A tryptophan, set in a loop between a proline and a pair of arginines, is the most distinctive residue of this site on the abasic site processing protein from Comamonadaceae.

The target's sequence is: MNIQYLTSYDAPVCSNYVPVTDGDTLLAFFGVQRDFSGEAPPEAYPTDLAPFIRLVNGQRTADAGRFGLLPPWRREVRYGTHTYNARSETVHSLPSYKESWRYGLRCVIPAKAVYEPRYNDDGSNERWRIEKEDGTPFGVAGVYTEWVENGEEKFSFSMLTVNCDEHAFYSQFHAPGKEKRMPVFLDPEDYDTWMSCPVREAAGFFQQWPGPFNAFAEPRTPRVPKVPKAPQAPKADAVTKPPKPTPAPKPPPPPPAQGDLF

The binder is a 118-residue nanobody that starts as: QVQLQESGGGLVQAGGSLRLSCAASAAIFSKAYMGWYRQAPGKERAAAAAAGPDGDTIAADSVKGRFTISRDNAKNTVYLQMNSLKPEDTAVYYCAAFEFTRPRGMYWGQGTQVTVSS

Predicted starting complex, target first:
Amino acid sequence: MNIQYLTSYDAPVCSNYVPVTDGDTLLAFFGVQRDFSGEAPPEAYPTDLAPFIRLVNGQRTADAGRFGLLPPWRREVRYGTHTYNARSETVHSLPSYKESWRYGLRCVIPAKAVYEPRYNDDGSNERWRIEKEDGTPFGVAGVYTEWVENGEEKFSFSMLTVNCDEHAFYSQFHAPGKEKRMPVFLDPEDYDTWMSCPVREAAGFFQQWPGPFNAFAEPRTPRVPKVPKAPQAPKADAVTKPPKPTPAPKPPPPPPAQGDLF
Amino acid sequence: QVQLQESGGGLVQAGGSLRLSCAASAAIFSKAYMGWYRQAPGKERAAAAAAGPDGDTIAADSVKGRFTISRDNAKNTVYLQMNSLKPEDTAVYYCAAFEFTRPRGMYWGQGTQVTVSS
């Protein structure tokens, strides 16, 4: 399919998340002075506007961008329903992402929590909220585009993902029998280096973050009124202590080409 | 100032062919994705095909195999060869240039009408 070639879209990893929108948290944990209350929804879905952070002249700068990367040849917002995640293994080569990668358009996406489906033994699933155990926000590695349209700056971004089949905590999410993916969560001390390092070094950040995580079931809020489901208690078996290994199948950096992909 | 000039539109019978051309200023051409968008009556403008500065091409599923985009770097011109035309291809076709390096921008031509009669 043409869209699969352009995006490698499969089942979504992190199709929605809780952005960091308040100015105090953005300042405290990301060093940016901006408040997005009223500009971004309290829960972001593909195509929603949400905060993202990039370097402009070496300075962290926060803007609202579309969650779902829009490459230069496809500026229709709906395209972002296929591009809100970018697989680290192919970000350098797929048409939707390769120019953002080549030109070093890397960002940090501030998230209080991400949502993933967890499948029960009977085949049913629940939406689970995943946070850092210490309650501080995630910084998710991403790639972005920026352009000017009708005199106004526009932005779009994609969350980078890695395989997590062997991650003792994160591998419990997503449908059985499918490859398991997790966002590339960064340590805070790495934000600036991630956004500024040479492209050939950036693939070194494609690691499974070991945790620790906190997670519990949190049902989706309906878009229109429905008969309420009974609330589910948080599961007592949530893993809060990670395995740690990052010996994960780190994809090799893209091979150096003669002035091509980095 | 970036300028894009389309030509080659017109009336054609179903099953026929047309070739659209778009000349761009040299300043933008070598660094831009050059593309063709179309807008049918009552519909949103949608991408049809694009060609990147490295020569890769992308076509929408609705036109794949029938439309071919190409670049002539010596003439700073992009072409859209449209074959096996159908009435649903009737639209205004816009040339577009998308600067991916700084400063980033979208530039549009005036559009050329393509009408496919049955």

All structures and binding effects here are computed, and none has been tested by experiment. Numbering runs sequentially along each chain, not by an antibody scheme. Every mutation is made in the binder's best design so far, called the baseline. The starting design has no reliably modelled position on the target.

What's the predicted binding verdict on arginine 104 to valine? Unfavorable: weaker binding. This CDR3 position trades a long, positive side chain for a short, nonpolar one. Neither design docks convincingly, so the verdict is tentative and no particular contact explains it.

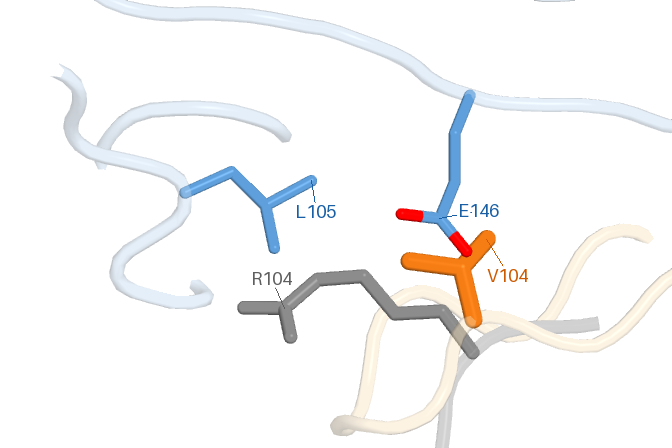
Arginine 104 to valine near target Leu105 and Glu146, with the old binder overlaid on the new pose, the old side chain gray, the new one orange and target residues blue. Throughout, dashed lines are the polar contacts of just the one model drawn; the description keeps to bonds found in a majority of the models.

Is the tyrosine 33 to isoleucine variant a weaker or stronger partner for the target? Weaker, the prediction suggests. This CDR1 position stays hydrophobic but loses its ring and hydroxyl. Either could matter, though both poses are too uncertain to tell.

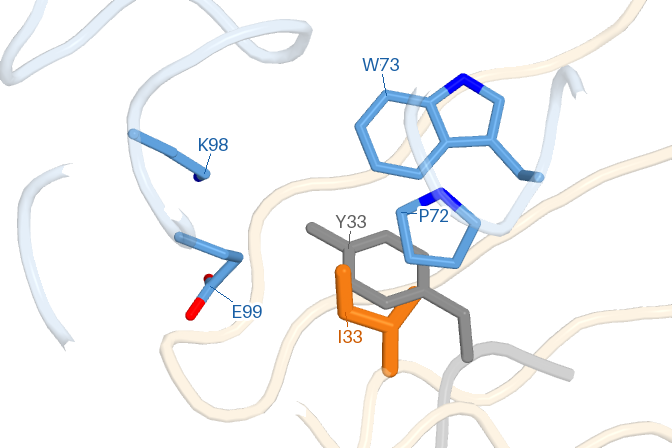
Tyrosine 33 to isoleucine, with target Pro72, Trp73, Lys98 and Glu99.

How does alanine 50 to tyrosine rate for predicted affinity: positive, negative or null? Negative, most likely. A large ring replaces a methyl group in CDR2. Crowding is conceivable, but there is no dependable pose in which to check.

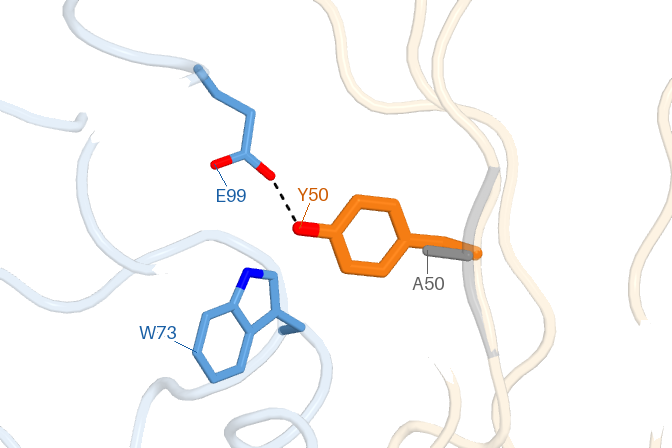
Alanine 50 to tyrosine near target Trp73 and Glu99, with the old binder overlaid on the new pose.

Which way does predicted binding move with tyrosine 33 to histidine, aspartate 56 to arginine and alanine 59 to isoleucine together? Downward. The variant shrinks a CDR1 ring, while reversing a charge and adding bulk in CDR2. Its placement remains uncertain, and no single mutation can be blamed.

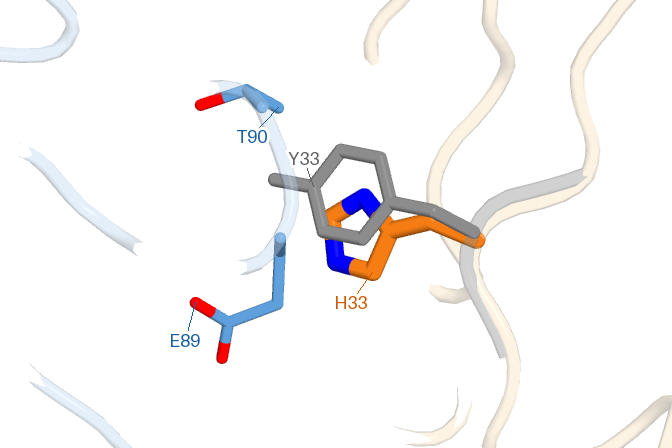
Tyrosine 33 to histidine near target Glu89 and Thr90, with the old binder overlaid on the new pose.

Suppose methionine 106 to phenylalanine were present: would the nanobody be a poorer binder? Yes, it is predicted to be poorer. A flexible CDR3 side chain becomes a rigid ring, but no trustworthy contacts show why that hurts.

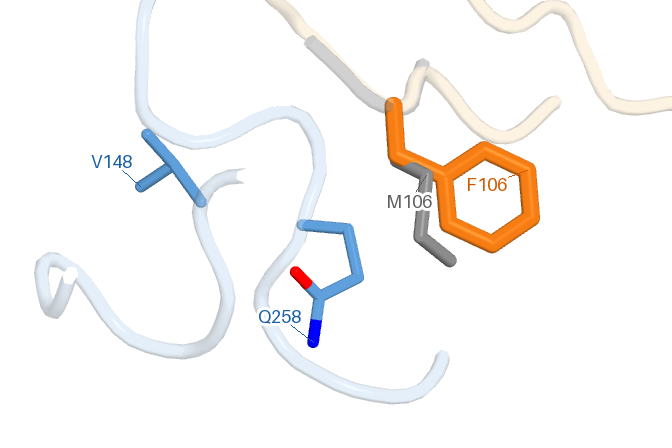
Methionine 106 to phenylalanine near target Val148 and Gln258, with the old binder overlaid on the new pose.

Is threonine 101 to serine good or bad for predicted binding? Neither. This conservative CDR3 mutation drops a methyl group and keeps the hydroxyl. The pose is still unresolved, and the baseline keeps threonine.

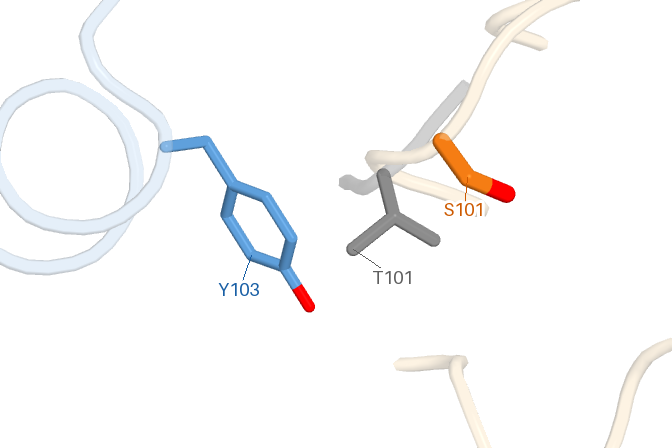
Threonine 101 to serine, with target Tyr103.

What's the verdict on tyrosine 33 to asparagine? Unfavorable: weaker binding is predicted. Asparagine can form hydrogen bonds but lacks tyrosine's reach and broad face. Polarity alone seems insufficient, though the docking is again doubtful.

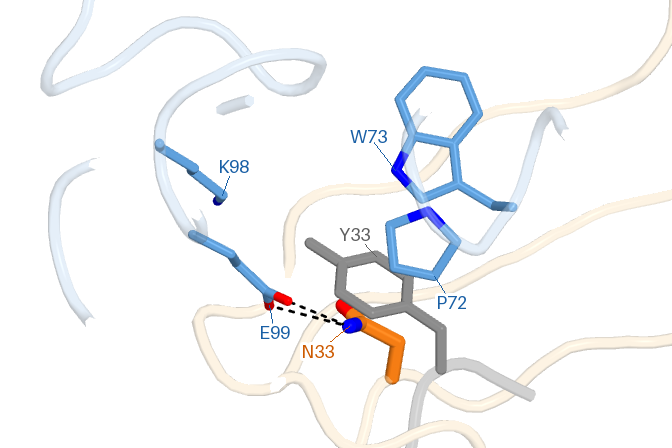
Tyrosine 33 to asparagine, with target Pro72, Trp73, Lys98 and Glu99.

Does tyrosine 33 to valine make a weaker or stronger partner? Weaker, by prediction. Nonpolar, polar and smaller aromatic replacements have now all fallen short, the last alongside other mutations. This hints that the full tyrosine matters, without a settled pose to confirm it.

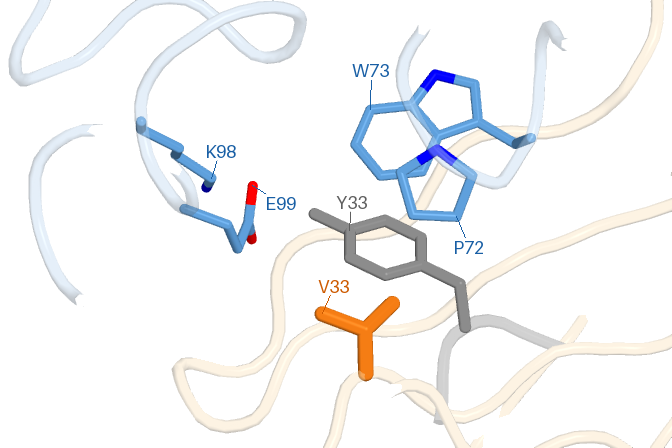
Tyrosine 33 to valine, with target Pro72, Trp73, Lys98 and Glu99.

Is the combination of alanine 50 to isoleucine, aspartate 54 to glutamate and glycine 105 to lysine positive, negative or null for predicted affinity? Negative, most likely. Two CDR2 side chains grow and CDR3 gains a positive charge. No credible interface emerges, and their effects cannot be separated.

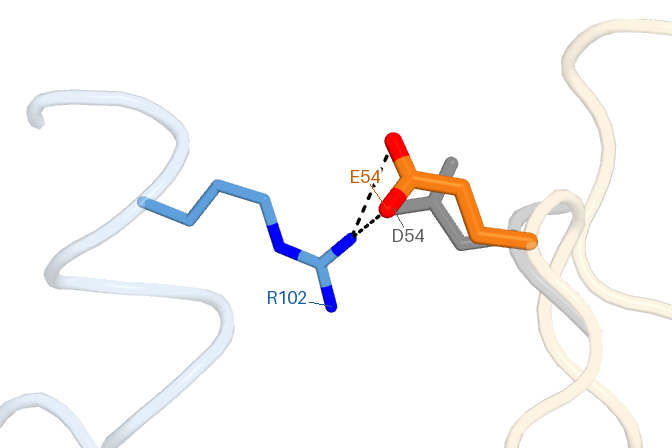
Aspartate 54 to glutamate near target Arg102, with the old binder overlaid on the new pose.

In which direction does binding move with phenylalanine 98 to tyrosine, phenylalanine 100 to tyrosine and glycine 105 to arginine? Sharply upward, in the prediction, and these CDR3 mutations enter the baseline together. A well-defined pose now appears. Binder Tyr98 rests against target Pro72 and Trp147 and hydrogen-bonds to the backbone of Glu146. Binder Tyr100 lies against target Pro72, Glu99, Tyr103 and Leu105, while binder Arg105 only grazes target Val148. Tyrosine plausibly suits this mix of rings and polar groups, but this variant cannot apportion the credit.

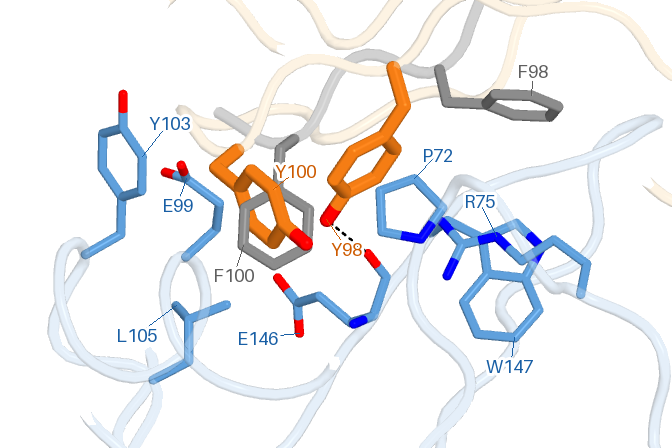
Phenylalanines 98 and 100 to tyrosine, with target Pro72, Arg75, Glu99, Tyr103, Leu105, Glu146 and Trp147.

Would isoleucine 58 to tyrosine make this a poorer binder? No, a better one is predicted, and the mutation is kept. In CDR2, isoleucine touches target Trp73 and Phe262, whereas tyrosine meets Leu6, Trp73 and Pro95. Its flat ring may fit the tryptophan and proline better.

The pose also shifts, which may contribute. Binder Asp54 switches its salt bridge from target Arg102 to Lys98, and binder Thr101 settles against target Tyr103. The binder's own Arg102 escapes a like-charge encounter with target Arg54.

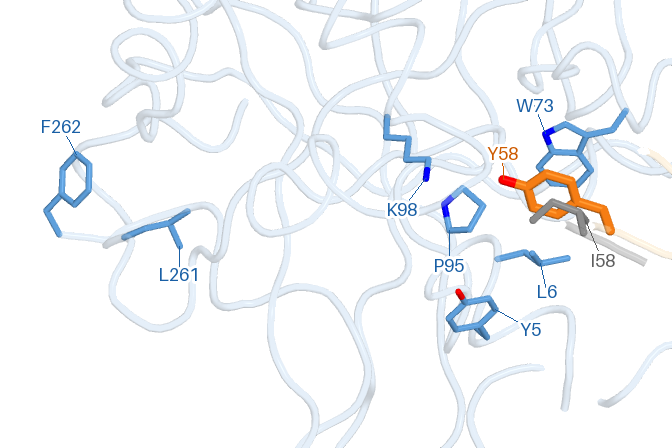
Isoleucine 58 to tyrosine, with target Leu6, Trp73, Pro95 and Phe262 among the residues drawn.

Is tyrosine 98 to phenylalanine good or bad for predicted binding? Very bad. The ring still contacts target Pro72 and Trp147 and adds Arg75, but the hydrogen bond to the Glu146 backbone disappears. As the pose moves, binder Tyr37 loses its hydrogen bond to the target's Pro72 backbone and its packing against Arg75. Binder Tyr100 also leaves that proline. Only a hydroxyl is removed, so that group appears to hold the wider interface in register.

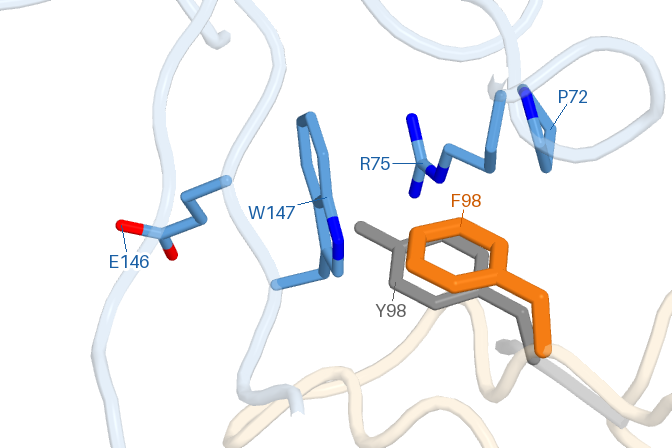
Tyrosine 98 to phenylalanine, with target Pro72, Arg75, Glu146 and Trp147.

What's the binding verdict on arginine 102 to glycine? Favorable: stronger binding is predicted, and glycine joins the baseline. The CDR3 arginine forms a salt bridge with target Glu146, while glycine makes no lasting contact, so the contacts do not explain the gain. The pose shifts, and glycine's flexibility may let the loop sit more comfortably.

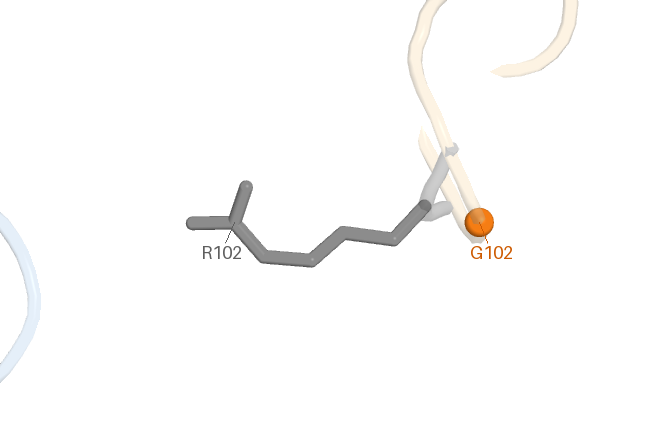
Arginine 102 to glycine, with the old binder overlaid on the new pose and no target residue near enough to draw.

Is the tyrosine 98 to leucine variant a weaker or stronger partner? Much weaker, according to the model. Leucine keeps contact with target Pro72 but loses Trp147 and the bond to the Glu146 backbone. In the altered pose, binder Arg104 reaches target Trp147, but binder Tyr37 loses its bond to target Pro72, and binder Tyr100 leaves target Pro72 and Leu105. As with phenylalanine, hydrophobic packing seems unable to replace the hydroxyl.

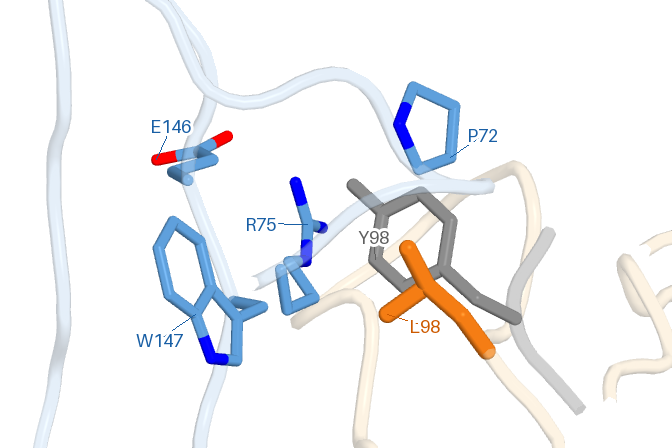
Tyrosine 98 to leucine, with target Pro72, Arg75, Glu146 and Trp147.

How does tyrosine 100 to valine rate for predicted affinity? Negative, most likely. Valine retains target Tyr103 but gives up Pro72, Glu99 and Leu105, probably because it is too short to span them. The binder repositions: its Tyr98 picks up target Arg75, and its Tyr37 loses the bond to the target's Pro72 backbone.

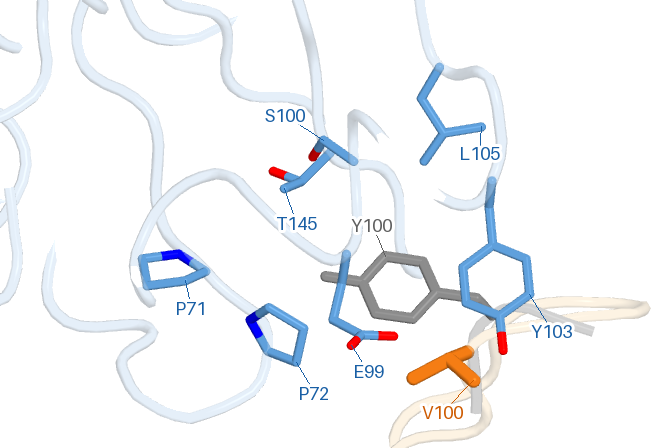
Tyrosine 100 to valine, with target Pro72, Glu99, Tyr103 and Leu105 among the residues drawn.

Which way does predicted binding move with threonine 57 to arginine? Neither way appreciably, so threonine stays. It has no persistent target contact from its place in CDR2, and arginine merely brushes target Met1. With a shift in pose, binder Asp54 loses its salt bridge to target Lys98, and binder Asp56 nears the like-charged target Glu99. These changes apparently cost little overall.

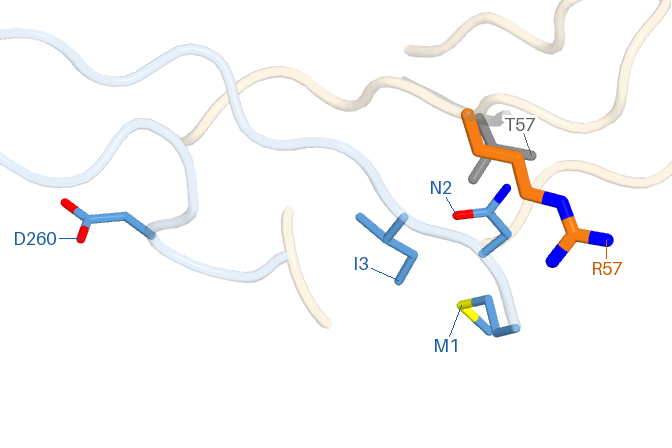
Threonine 57 to arginine, with target Met1, Asn2, Ile3 and Asp260.

Suppose tyrosine 33 to glutamate were present: would the binder be poorer? Yes, far poorer in the prediction. The baseline's Tyr33 nestles against target Pro72, Trp73 and Glu99 and hydrogen-bonds to Glu99. With glutamate, no reliable pose remains. Losing tyrosine's combined packing and hydrogen bonding could explain every setback at this position, and glutamate may also repel target Glu99.

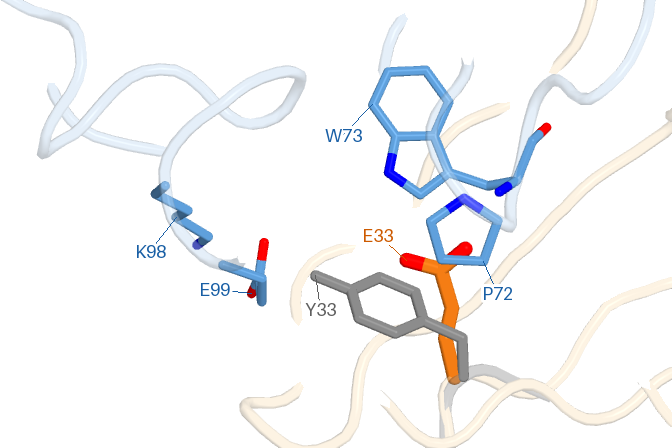
Tyrosine 33 to glutamate, with the variant overlaid on the earlier pose beside target Pro72, Trp73, Lys98 and Glu99.

The best design overall carries isoleucine 58 to tyrosine, phenylalanines 98 and 100 to tyrosine, arginine 102 to glycine and glycine 105 to arginine. It is predicted to bind far better than the start, through a confidently modelled interface.

Its sequence is: QVQLQESGGGLVQAGGSLRLSCAASAAIFSKAYMGWYRQAPGKERAAAAAAGPDGDTYAADSVKGRFTISRDNAKNTVYLQMNSLKPEDTAVYYCAAYEYTGPRRMYWGQGTQVTVSS

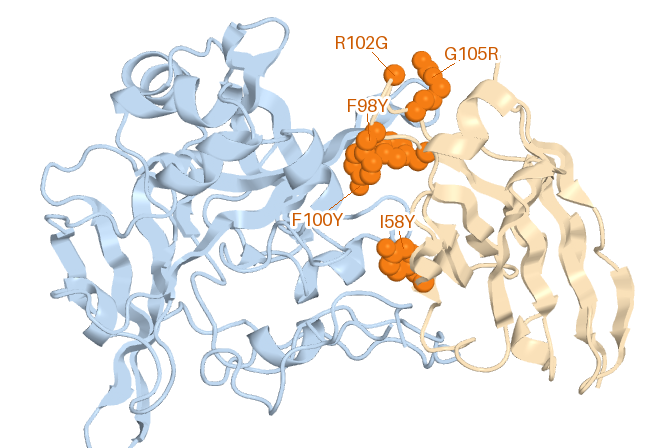
The final complex, with the target pale blue, the binder pale orange and side chains that differ from the start as orange spheres.

Against this target, the predictions favor tyrosines gathered around its Pro72 and Trp73. Binder position 98 needs the hydroxyl that reaches the target's Glu146 backbone, and position 33 favors a ring that can also bond to target Glu99. Position 100 suits a large ring spanning target Pro72, Tyr103 and Leu105, and position 58 suits one against target Trp73 and Pro95. Framework Tyr37 adds hydrogen bonds to the target loop's backbone.

Complementary charges complete the modelled interface. Binder Asp54 and Asp56 pair with target Lys98, binder Arg45 with target Glu149, and binder Arg104 with target Glu146. Binder Arg104 and Met106 also form backbone hydrogen bonds with target Val148.

The predictions discourage replacing the tyrosines at binder positions 33, 98 and 100 with smaller side chains, especially an acid at 33 or a purely hydrophobic residue at 98. More tentatively, they disfavor bulk at 50, where alanine sits against target Trp73. At binder position 102 they prefer glycine to arginine, even at the price of a salt bridge.